# Fitting a nanobody to a helical face of prophage Lp2 protein 24

The nanobody covers a mostly helical surface of prophage Lp2 protein 24 from Peptoniphilus, where a tryptophan lies among methionines, alanines and charged side chains. All structures and outcomes here are predictions from a model, and none has been checked by experiment.

Target sequence: MIHKIVIKNRLPGMNEVINKNRVNKFAGARLKKETTEMIAWNIKAQMNGKIKNQIDITFKWHCKDKRRDKDNIMSAQKFIFDGLQMAGIIKNDGWNEVRNISHEFLMSGTEMVEIYMQEV

Starting nanobody: QVQLQESGGGLVQAGGSLRLSCAASGRTSSIRVMGWFRQAPGKEREFVAAILLSYGVTYDADSVKGRFAISRDNAKNTVYLQMNSLKPEDTAVYYCAADRSSRPTDRPEDYDYWGQGTQVTVSS

Structure prediction before any mutation:
Amino acid sequence: MIHKIVIKNRLPGMNEVINKNRVNKFAGARLKKETTEMIAWNIKAQMNGKIKNQIDITFKWHCKDKRRDKDNIMSAQKFIFDGLQMAGIIKNDGWNEVRNISHEFLMSGTEMVEIYMQEV
Amino acid sequence: QVQLQESGGGLVQAGGSLRLSCAASGRTSSIRVMGWFRQAPGKEREFVAAILLSYGVTYDADSVKGRFAISRDNAKNTVYLQMNSLKPEDTAVYYCAADRSSRPTDRPEDYDYWGQGTQVTVSS
């Protein structure tokens, strides 16, 4: 079975978290928390129930520009995994729950991410 | 301590629309989530919709999906429930609720504060 979630927000990467911490030592933690919460709500709005089988997950990152390196963009996967857990979709993100992770990037004039989860 | 006041209930014909409002007062800065529940006579309190106040992201029960929409006005500490295409089975007392936790939840026991309720009656 395949599941699709769309998050129509520009997600911060780890560089943004690090930069927030340099300005204010609590700001990075707050950004991580609020980002995870927003993602969990988006997931809950689009999915019901749990995925109990192992998954392959593909992130399709839509970018407005090339200002951020791909490794920074894809680092936001951390918040998506945390959001999946907070929304109750997956138990955790270990070896038993997640098999393969793939990232795709495209210039589409918008900032969003499509998340595809294929049950193995 | 937070007080919630619902308004906008009433009698409406099937197929009609109503807009409910819920104004929060008191220590509203502690509230992360607001939502709507409903209770028909002889039934348990049922989740309708909720909104994360910070981002405005919403989620709603399958029974009202596509017909009801929750929204917010953070400047007024108010949330709304726009109810369209109303059916007799939507007849209930509608309760506003607020939660200090930001987790998405549809369980009544997870919400910290409750309004008094407003009656919505949908006639056939």
């Amino acid at each position: 079975m395949i599941h699709k979630i769309v998050i129509k927000n520009r997600l911060p990467g780890m560089n943004e978290v690090i930069n927030k911490n340099r300005v204010n030592k609590f700001a990075g933690a707050r950004l991580k928390k609020e980002t995870t919460e927003m993602i969990a709500w988006n997931i809950k709005a689009q999915m019901n129930g749990k995925i109990k089988n192992q998954i392959d997950i593909t992130f399709k990152w839509h970018c407005k520009d090339k200002r951020r390196d791909k490794d920074n963009i894809m680092s936001a996967q951390k918040f998506i995994f945390d959001g999946l857990q907070m929304a109750g979709i997956i138990k955790n993100d270990g070896w038993n729950e997640v098999r393969n992770i793939s990232h795709e990037f495209l210039m589409s004039g918008t900032e969003m991410v499509e998340i595809y989860m294929q049950e193995v | 301590q937070v007080q919630l006041q619902e308004s906008g209930g009433g009698l409406v014909q099937a197929g009609g629309s109503l807009r409910l409002s819920c104004a929060a007062s008191g220590r509203t800065s502690s509230i992360r989530v607001m939502g709507w529940f409903r209770q028909a006579p002889g039934k348990e309190r049922e989740f309708v919709a909720a909104i994360l106040l910070s981002y405005g992201v919403t989620y709603d029960a399958d029974s009202v999906k596509g017909r009801f929409a929750i929204s917010r006005d953070n400047a007024k500490n108010t949330v709304y429930l726009q109810m369209n295409s109303l059916k007799p089975e939507d007849t209930a007392v509608y309760y506003c609720a607020a939660d200090r936790s930001s987790r998405p939840t549809d369980r009544p026991e997870d919400y910290d504060y409750w309004g008094q309720g407003t009656q919505v009656t949908v006639s056939s």

Residues are numbered sequentially along each chain, not by an antibody scheme. All three binding loops, CDR1, CDR2 and CDR3, meet at the target's W41. Every swap is in the binder, and each mutant is compared with the working design, the best one so far.

## The loops around the target's W41

What comes of swapping A to S at position 50, Y to F at 55, T to V at 58 and R to S at 103? In CDR2, A50 rests on target W41, Y55 covers target E34 and M38, and T58 grazes the surface. In CDR3, R103 lies against target M86 and hydrogen-bonds to its backbone.

Predicted binding is weaker, so the starting design stays. The CDR2 contacts persist, but S103 loses the hydrogen bond and hardly reaches M86, which may explain the decline.

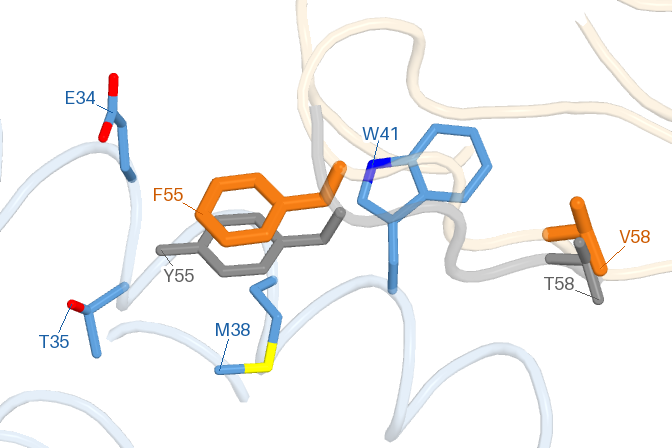
Y to F at 55 and T to V at 58 near target E34, M38 and W41, with old side chains gray, new ones orange and target residues blue. Here and below, any dashes link polar atoms that lie close in one sampled model; a bond that most other predictions lack is treated as absent in the text.

How does CDR3 take S to K at position 102 with P to L at 104? S102 hydrogen-bonds to target E37 and, through its backbone, to W41, while P104 nestles among target A40, W41, K44 and M86.

The mutant is far less likely to bind, by the model, and is dropped. It has no reliable placement, perhaps because the larger side chains crowd a closely fitted loop.

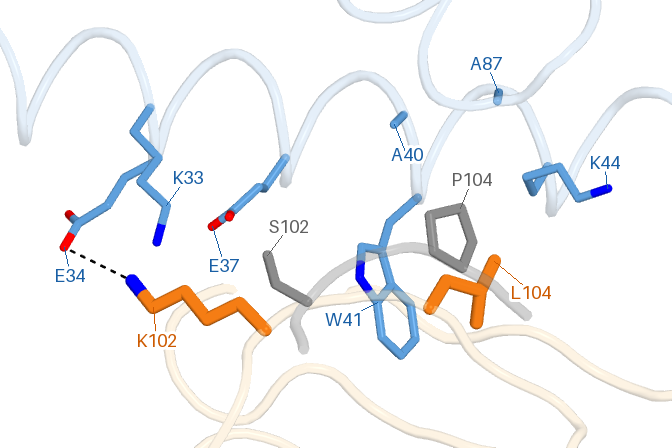
S to K at 102 and P to L at 104, beside target E37, W41 and K44.

What about Y to L at position 55, D to L at 99, P to Y at 104 and D to I at 106? Y55 and P104 sit on either side of target W41, while neither CDR3 aspartate has a lasting target contact.

Predicted affinity decreases sharply, and the swaps are discarded. No dependable complex emerges. Tyrosine may be too bulky for the proline's niche, though any of the swaps could contribute.

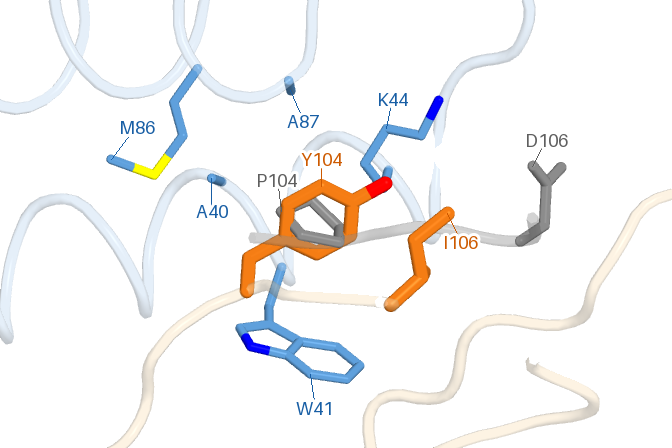
P to Y at 104 and D to I at 106, near target W41, K44 and M86.

## Along the helix from the target's E37 to K44

What follows from L to M at position 52 and D to E at 106? L52, in CDR2, leans on target E37 and W41, and D106 has no regular partner on the target.

The pair is predicted to stabilize the complex and enters the working design. M52 also reaches target M38, and E106 forms a salt bridge with target K44. The longer side chains probably outweigh the losses elsewhere: Y55 leaves target E34, and the hydrogen bonds from S102 to target E37 and from R103 to target M86 disappear.

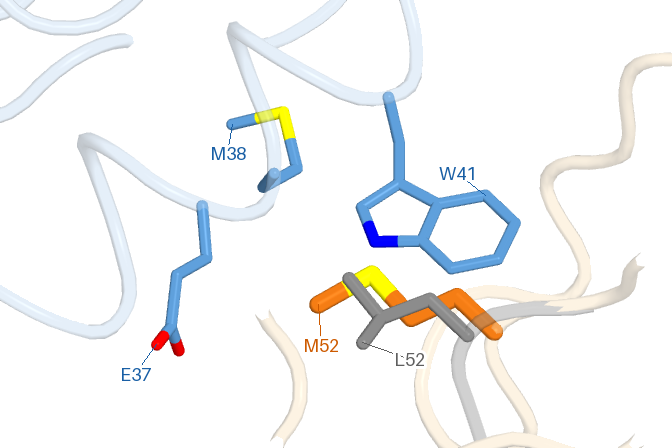
L to M at 52, with target E37, M38 and W41.

How do Y to F at position 55, R to K at 100, R to P at 103 and P to Y at 104 fare? Y55 now rests on target M38, R103 on target M86 and P104 in its niche, while R100 holds no steady contact.

Predicted binding is much weaker, and the working design stands. The model cannot settle on a complex. Moving a proline one place along may reshape CDR3, since proline restricts the backbone.

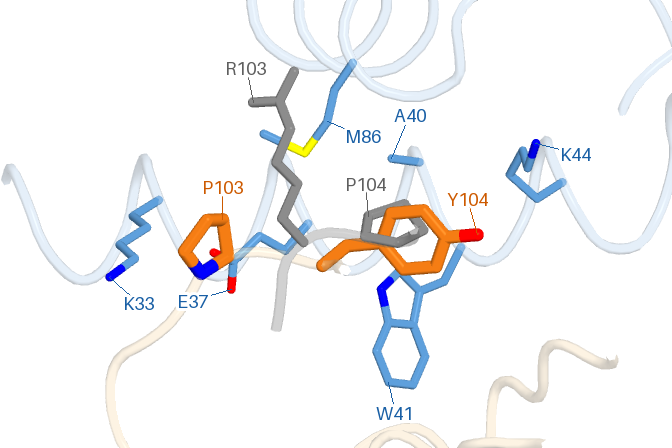
P to Y at 104 and R to P at 103, near target E37, W41 and M86.

What happens with V to L at position 33 and Y to R at 55? The binder's V33, in CDR1, touches target W41, and Y55 touches target M38.

These swaps are predicted to destabilize the complex severely and are not kept. The binding position becomes uncertain. Leucine might crowd the tryptophan, and arginine brings charge to a nonpolar contact.

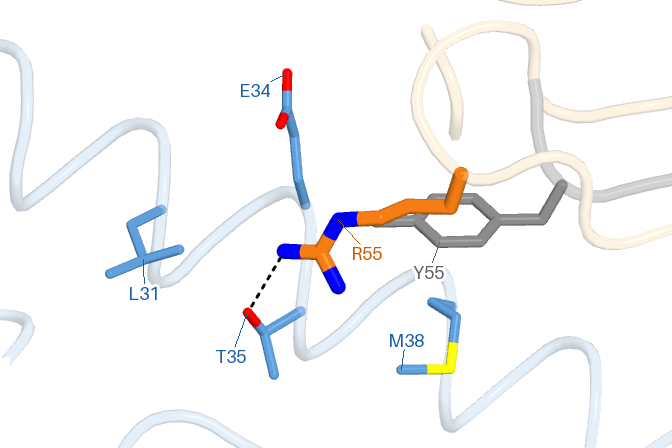
Y to R at 55, beside target L31, E34, T35 and M38.

What does Y to A at position 59 do alone? This CDR2 tyrosine lies against target W41 and K44.

Predicted affinity decreases greatly, so Y59 stays. No convincing arrangement remains, which suggests that the ring supplies important packing against the tryptophan and the lysine's hydrocarbon stem, beyond the reach of a methyl group.

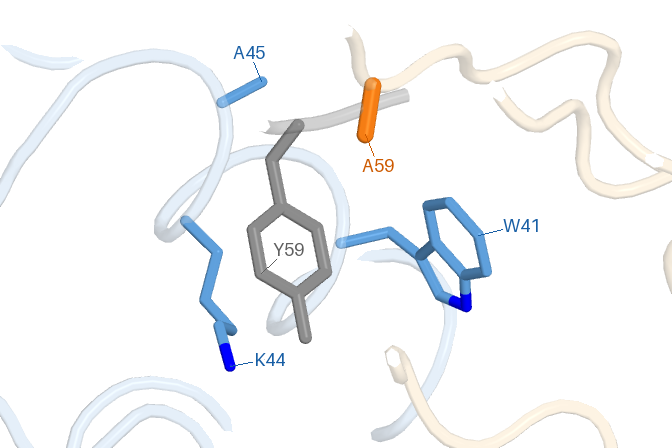
Y to A at 59, with target W41, K44 and A45.

And Y to E at position 59 together with S to R at 102? Y59 covers target W41 and K44, while S102 sits against target E37 and bonds to W41 through its backbone.

By the model, this mutant is far less likely to bind, and it is set aside without a trustworthy structure. Arginine could in principle pair with target E37, but its bulk or the loss of the ring at 59 may matter more.

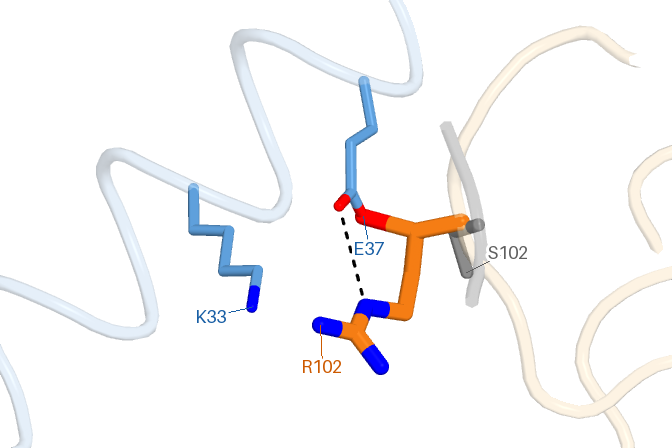
S to R at 102, near target K33 and E37.

## The flanks at the target's M38 and M86

What does Y to R at position 55 do by itself? The tyrosine's partner is target M38.

Predicted binding is far weaker, and the swap is rejected. The nanobody finds no clear seat, so arginine is enough to cause this without the earlier swap at 33. The methionine probably prefers an uncharged, hydrophobic neighbor.

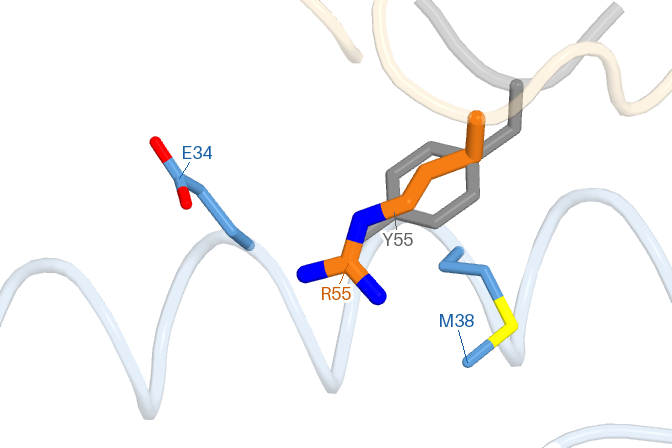
Y to R at 55, with target E34 and M38.

What results from Y to V at position 55, V to P at 57, Y to G at 59 and R to T at 103? On the target, the old residues touch M38, then W41 and N42, then W41 and K44, and finally M86.

The set is predicted to destabilize the complex greatly and is abandoned. With no reliable structure, the missing ring at 59 is a likely cause, and proline and glycine may also disturb the CDR2 backbone.

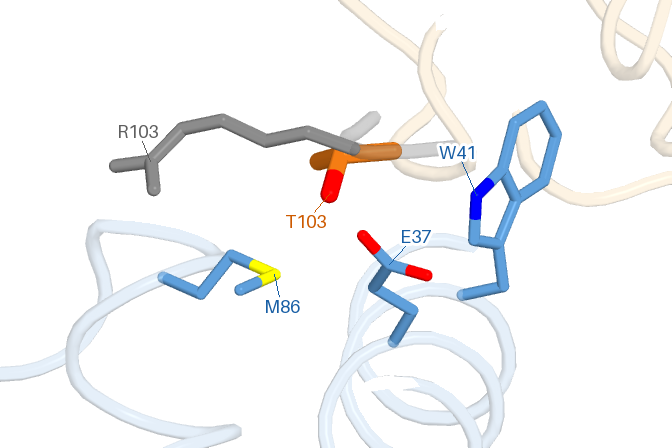
R to T at 103 near target E37, W41 and M86, with the mutant laid onto the earlier design's pose.

How does CDR2 respond to I to E at position 51 and Y to E at 59? I51 only brushes target W41, whereas Y59 presses against it and K44.

Predicted affinity decreases steeply, leaving the working design unchanged. The model offers no firm docking. Glutamate is presumably a poor substitute for the ring, and a charge at 51 may unsettle the nanobody's own packing.

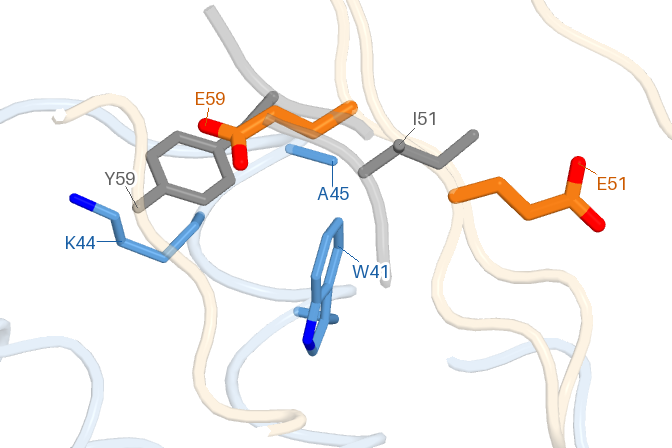
Y to E at 59 and I to E at 51, near target W41, K44 and A45.

What is the effect of R to L at position 103 and E to N at 106? R103 lies on target M86, and E106 pairs with target K44.

The model makes this mutant much less likely to bind, and neither swap is retained. Its placement is unresolved. Neutral asparagine cannot form the salt bridge, a plausible cost that cannot be separated from losing the arginine.

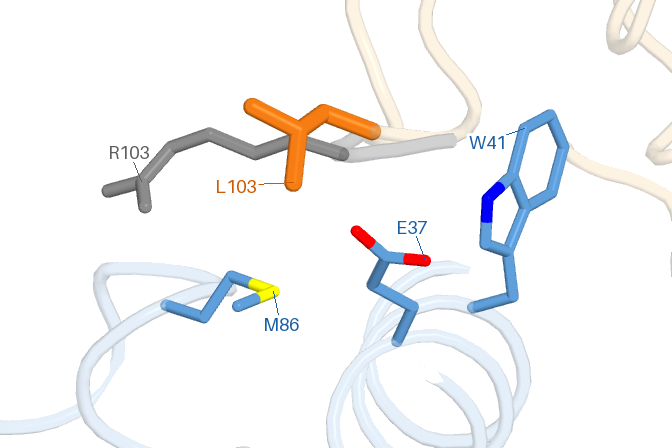
R to L at 103, beside target E37, W41 and M86.

## CDR2 and CDR3 around the target's E37 and W41

What about M to L at position 52, S to T at both 101 and 102, and Y to F at 111? M52 spans target E37, M38 and W41, and S102 meets E37 and W41. CDR3's S101 and Y111 have no persistent target contact.

Predicted binding is much weaker, so the mutant is passed over. L52 loses touch with target E37, while T102 gains a hydrogen bond to it. Poorer packing at 52 or crowding by the branched threonines may outweigh that bond, though the contacts hardly explain so large a drop.

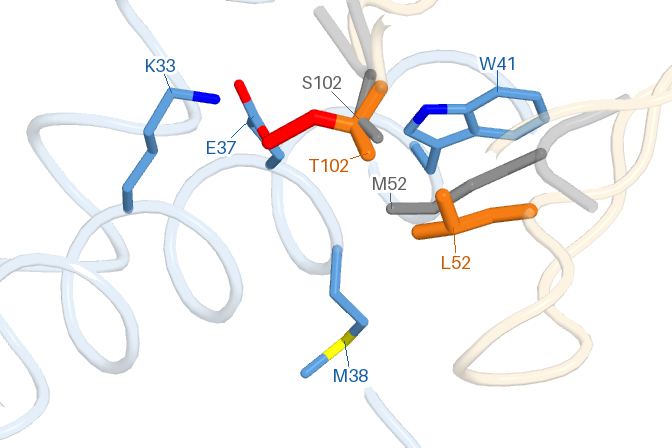
M to L at 52 and S to T at 102, with target E37, M38 and W41.

What does I to M at position 51 change? The isoleucine makes only glancing contact with target W41.

Predicted affinity increases, and M51 joins the working design. It too scarcely meets W41, so the contacts do not explain the gain. An unbranched side chain might let CDR2 settle more comfortably.

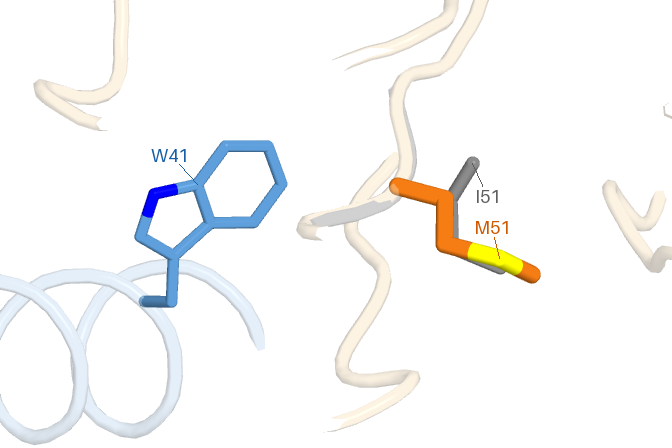
I to M at 51, near target W41.

How do M to I at position 51, M to L at 52, D to A at 99 and R to P at 103 play out? M51 skims target W41, M52 covers target E37, M38 and W41, R103 touches target M86, and D99 has no stable partner there.

The combination is predicted to destabilize the complex markedly and is left behind. P103 still touches target M86, but L52 misses target M38 and E106 loses its salt bridge. Features of the start return: Y55 meets target E34, S102 bonds to target E37, and the binder's R32 nears the like-charged target K33. The regained contacts apparently cannot cover the losses.

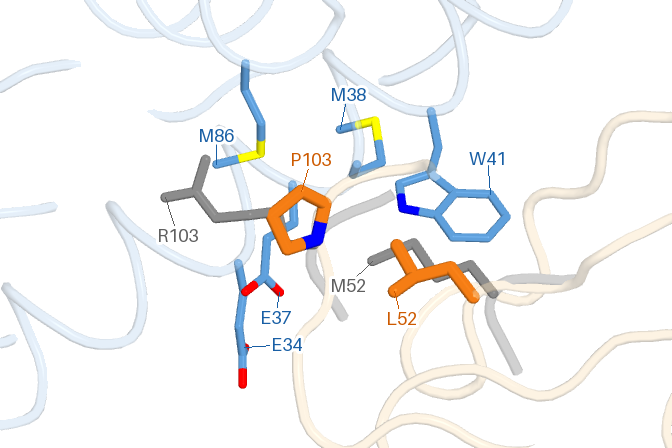
M to L at 52 and R to P at 103, with target E37, M38, W41 and M86.

What comes of Y to V at position 55, T to S at 58, S to A at 102 and Y to F at 111? Y55 rests on target M38, T58 grazes target W41 and A45, S102 meets target E37 and W41, and Y111 makes no consistent contact.

This mutant is more likely to bind, by the model, and becomes the working design. The new residues keep the same contacts, including the backbone hydrogen bond at 102, which needs no hydroxyl. The binder's R32 gains a salt bridge with target E37, despite also approaching target K33. That bridge may help, but no single swap can be credited.

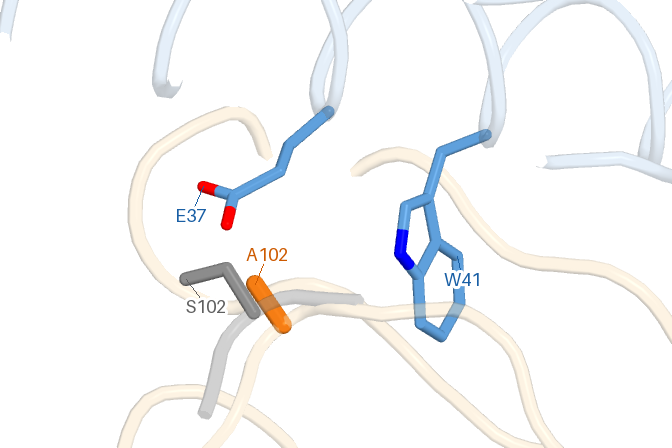
S to A at 102, beside target E37 and W41.

What happens with R to P at position 32, V to A at 55, Y to H at 59 and R to Y at 103? R32 pairs with target E37, V55 touches target M38, Y59 covers target W41 and K44, and R103 lies on target M86.

Predicted affinity decreases heavily, and the working design holds. No credible complex forms in the model, plausibly because a salt bridge is removed while the packing side chains at 55 and 59 shrink.

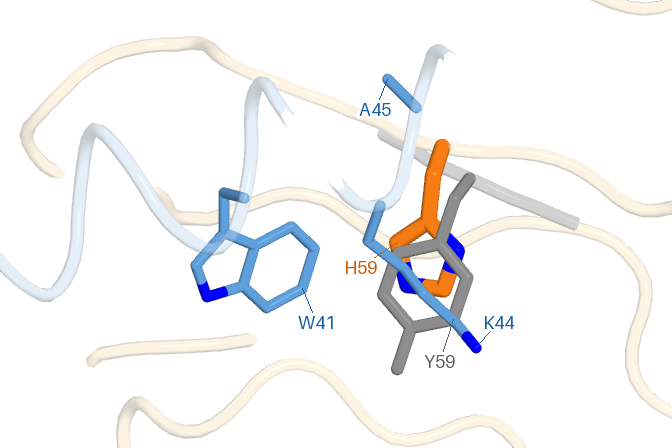
Y to H at 59, with target W41, K44 and A45.

## The whole interface

The best design carries M51, M52, V55, S58, A102, E106 and F111, and its predicted binding is far stronger than that of the start. Its interface is modelled with confidence and includes a hydrogen bond from framework D62 to target N48.

Final nanobody: QVQLQESGGGLVQAGGSLRLSCAASGRTSSIRVMGWFRQAPGKEREFVAAMMLSVGVSYDADSVKGRFAISRDNAKNTVYLQMNSLKPEDTAVYYCAADRSARPTERPEDFDYWGQGTQVTVSS

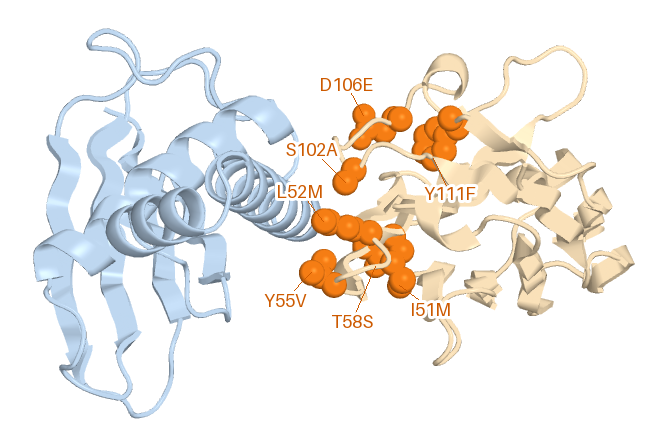
The whole final complex, with the target pale blue, the binder pale orange and side chains that differ from the start as orange spheres.

The predictions favor a binder that encloses target W41 with V33, A50, M52, V57, Y59 and P104. The evidence is clearest for tyrosine at 59, and for methionine at 51 just off the interface, since single swaps test both. Target M38 suits hydrophobic partners, such as methionine at 52 and valine or tyrosine at 55. CDR3 does best with a small residue at 102, arginine at 103 and proline at 104. At the edges, the binder's E106 and R32 supply opposite charges for target K44 and E37.

The predictions argue against arginine at 55 and against removing the ring at 59. Less directly, because those swaps come in groups, they also disfavor long charged residues at 102, bulky ones at 104 and replacing R103.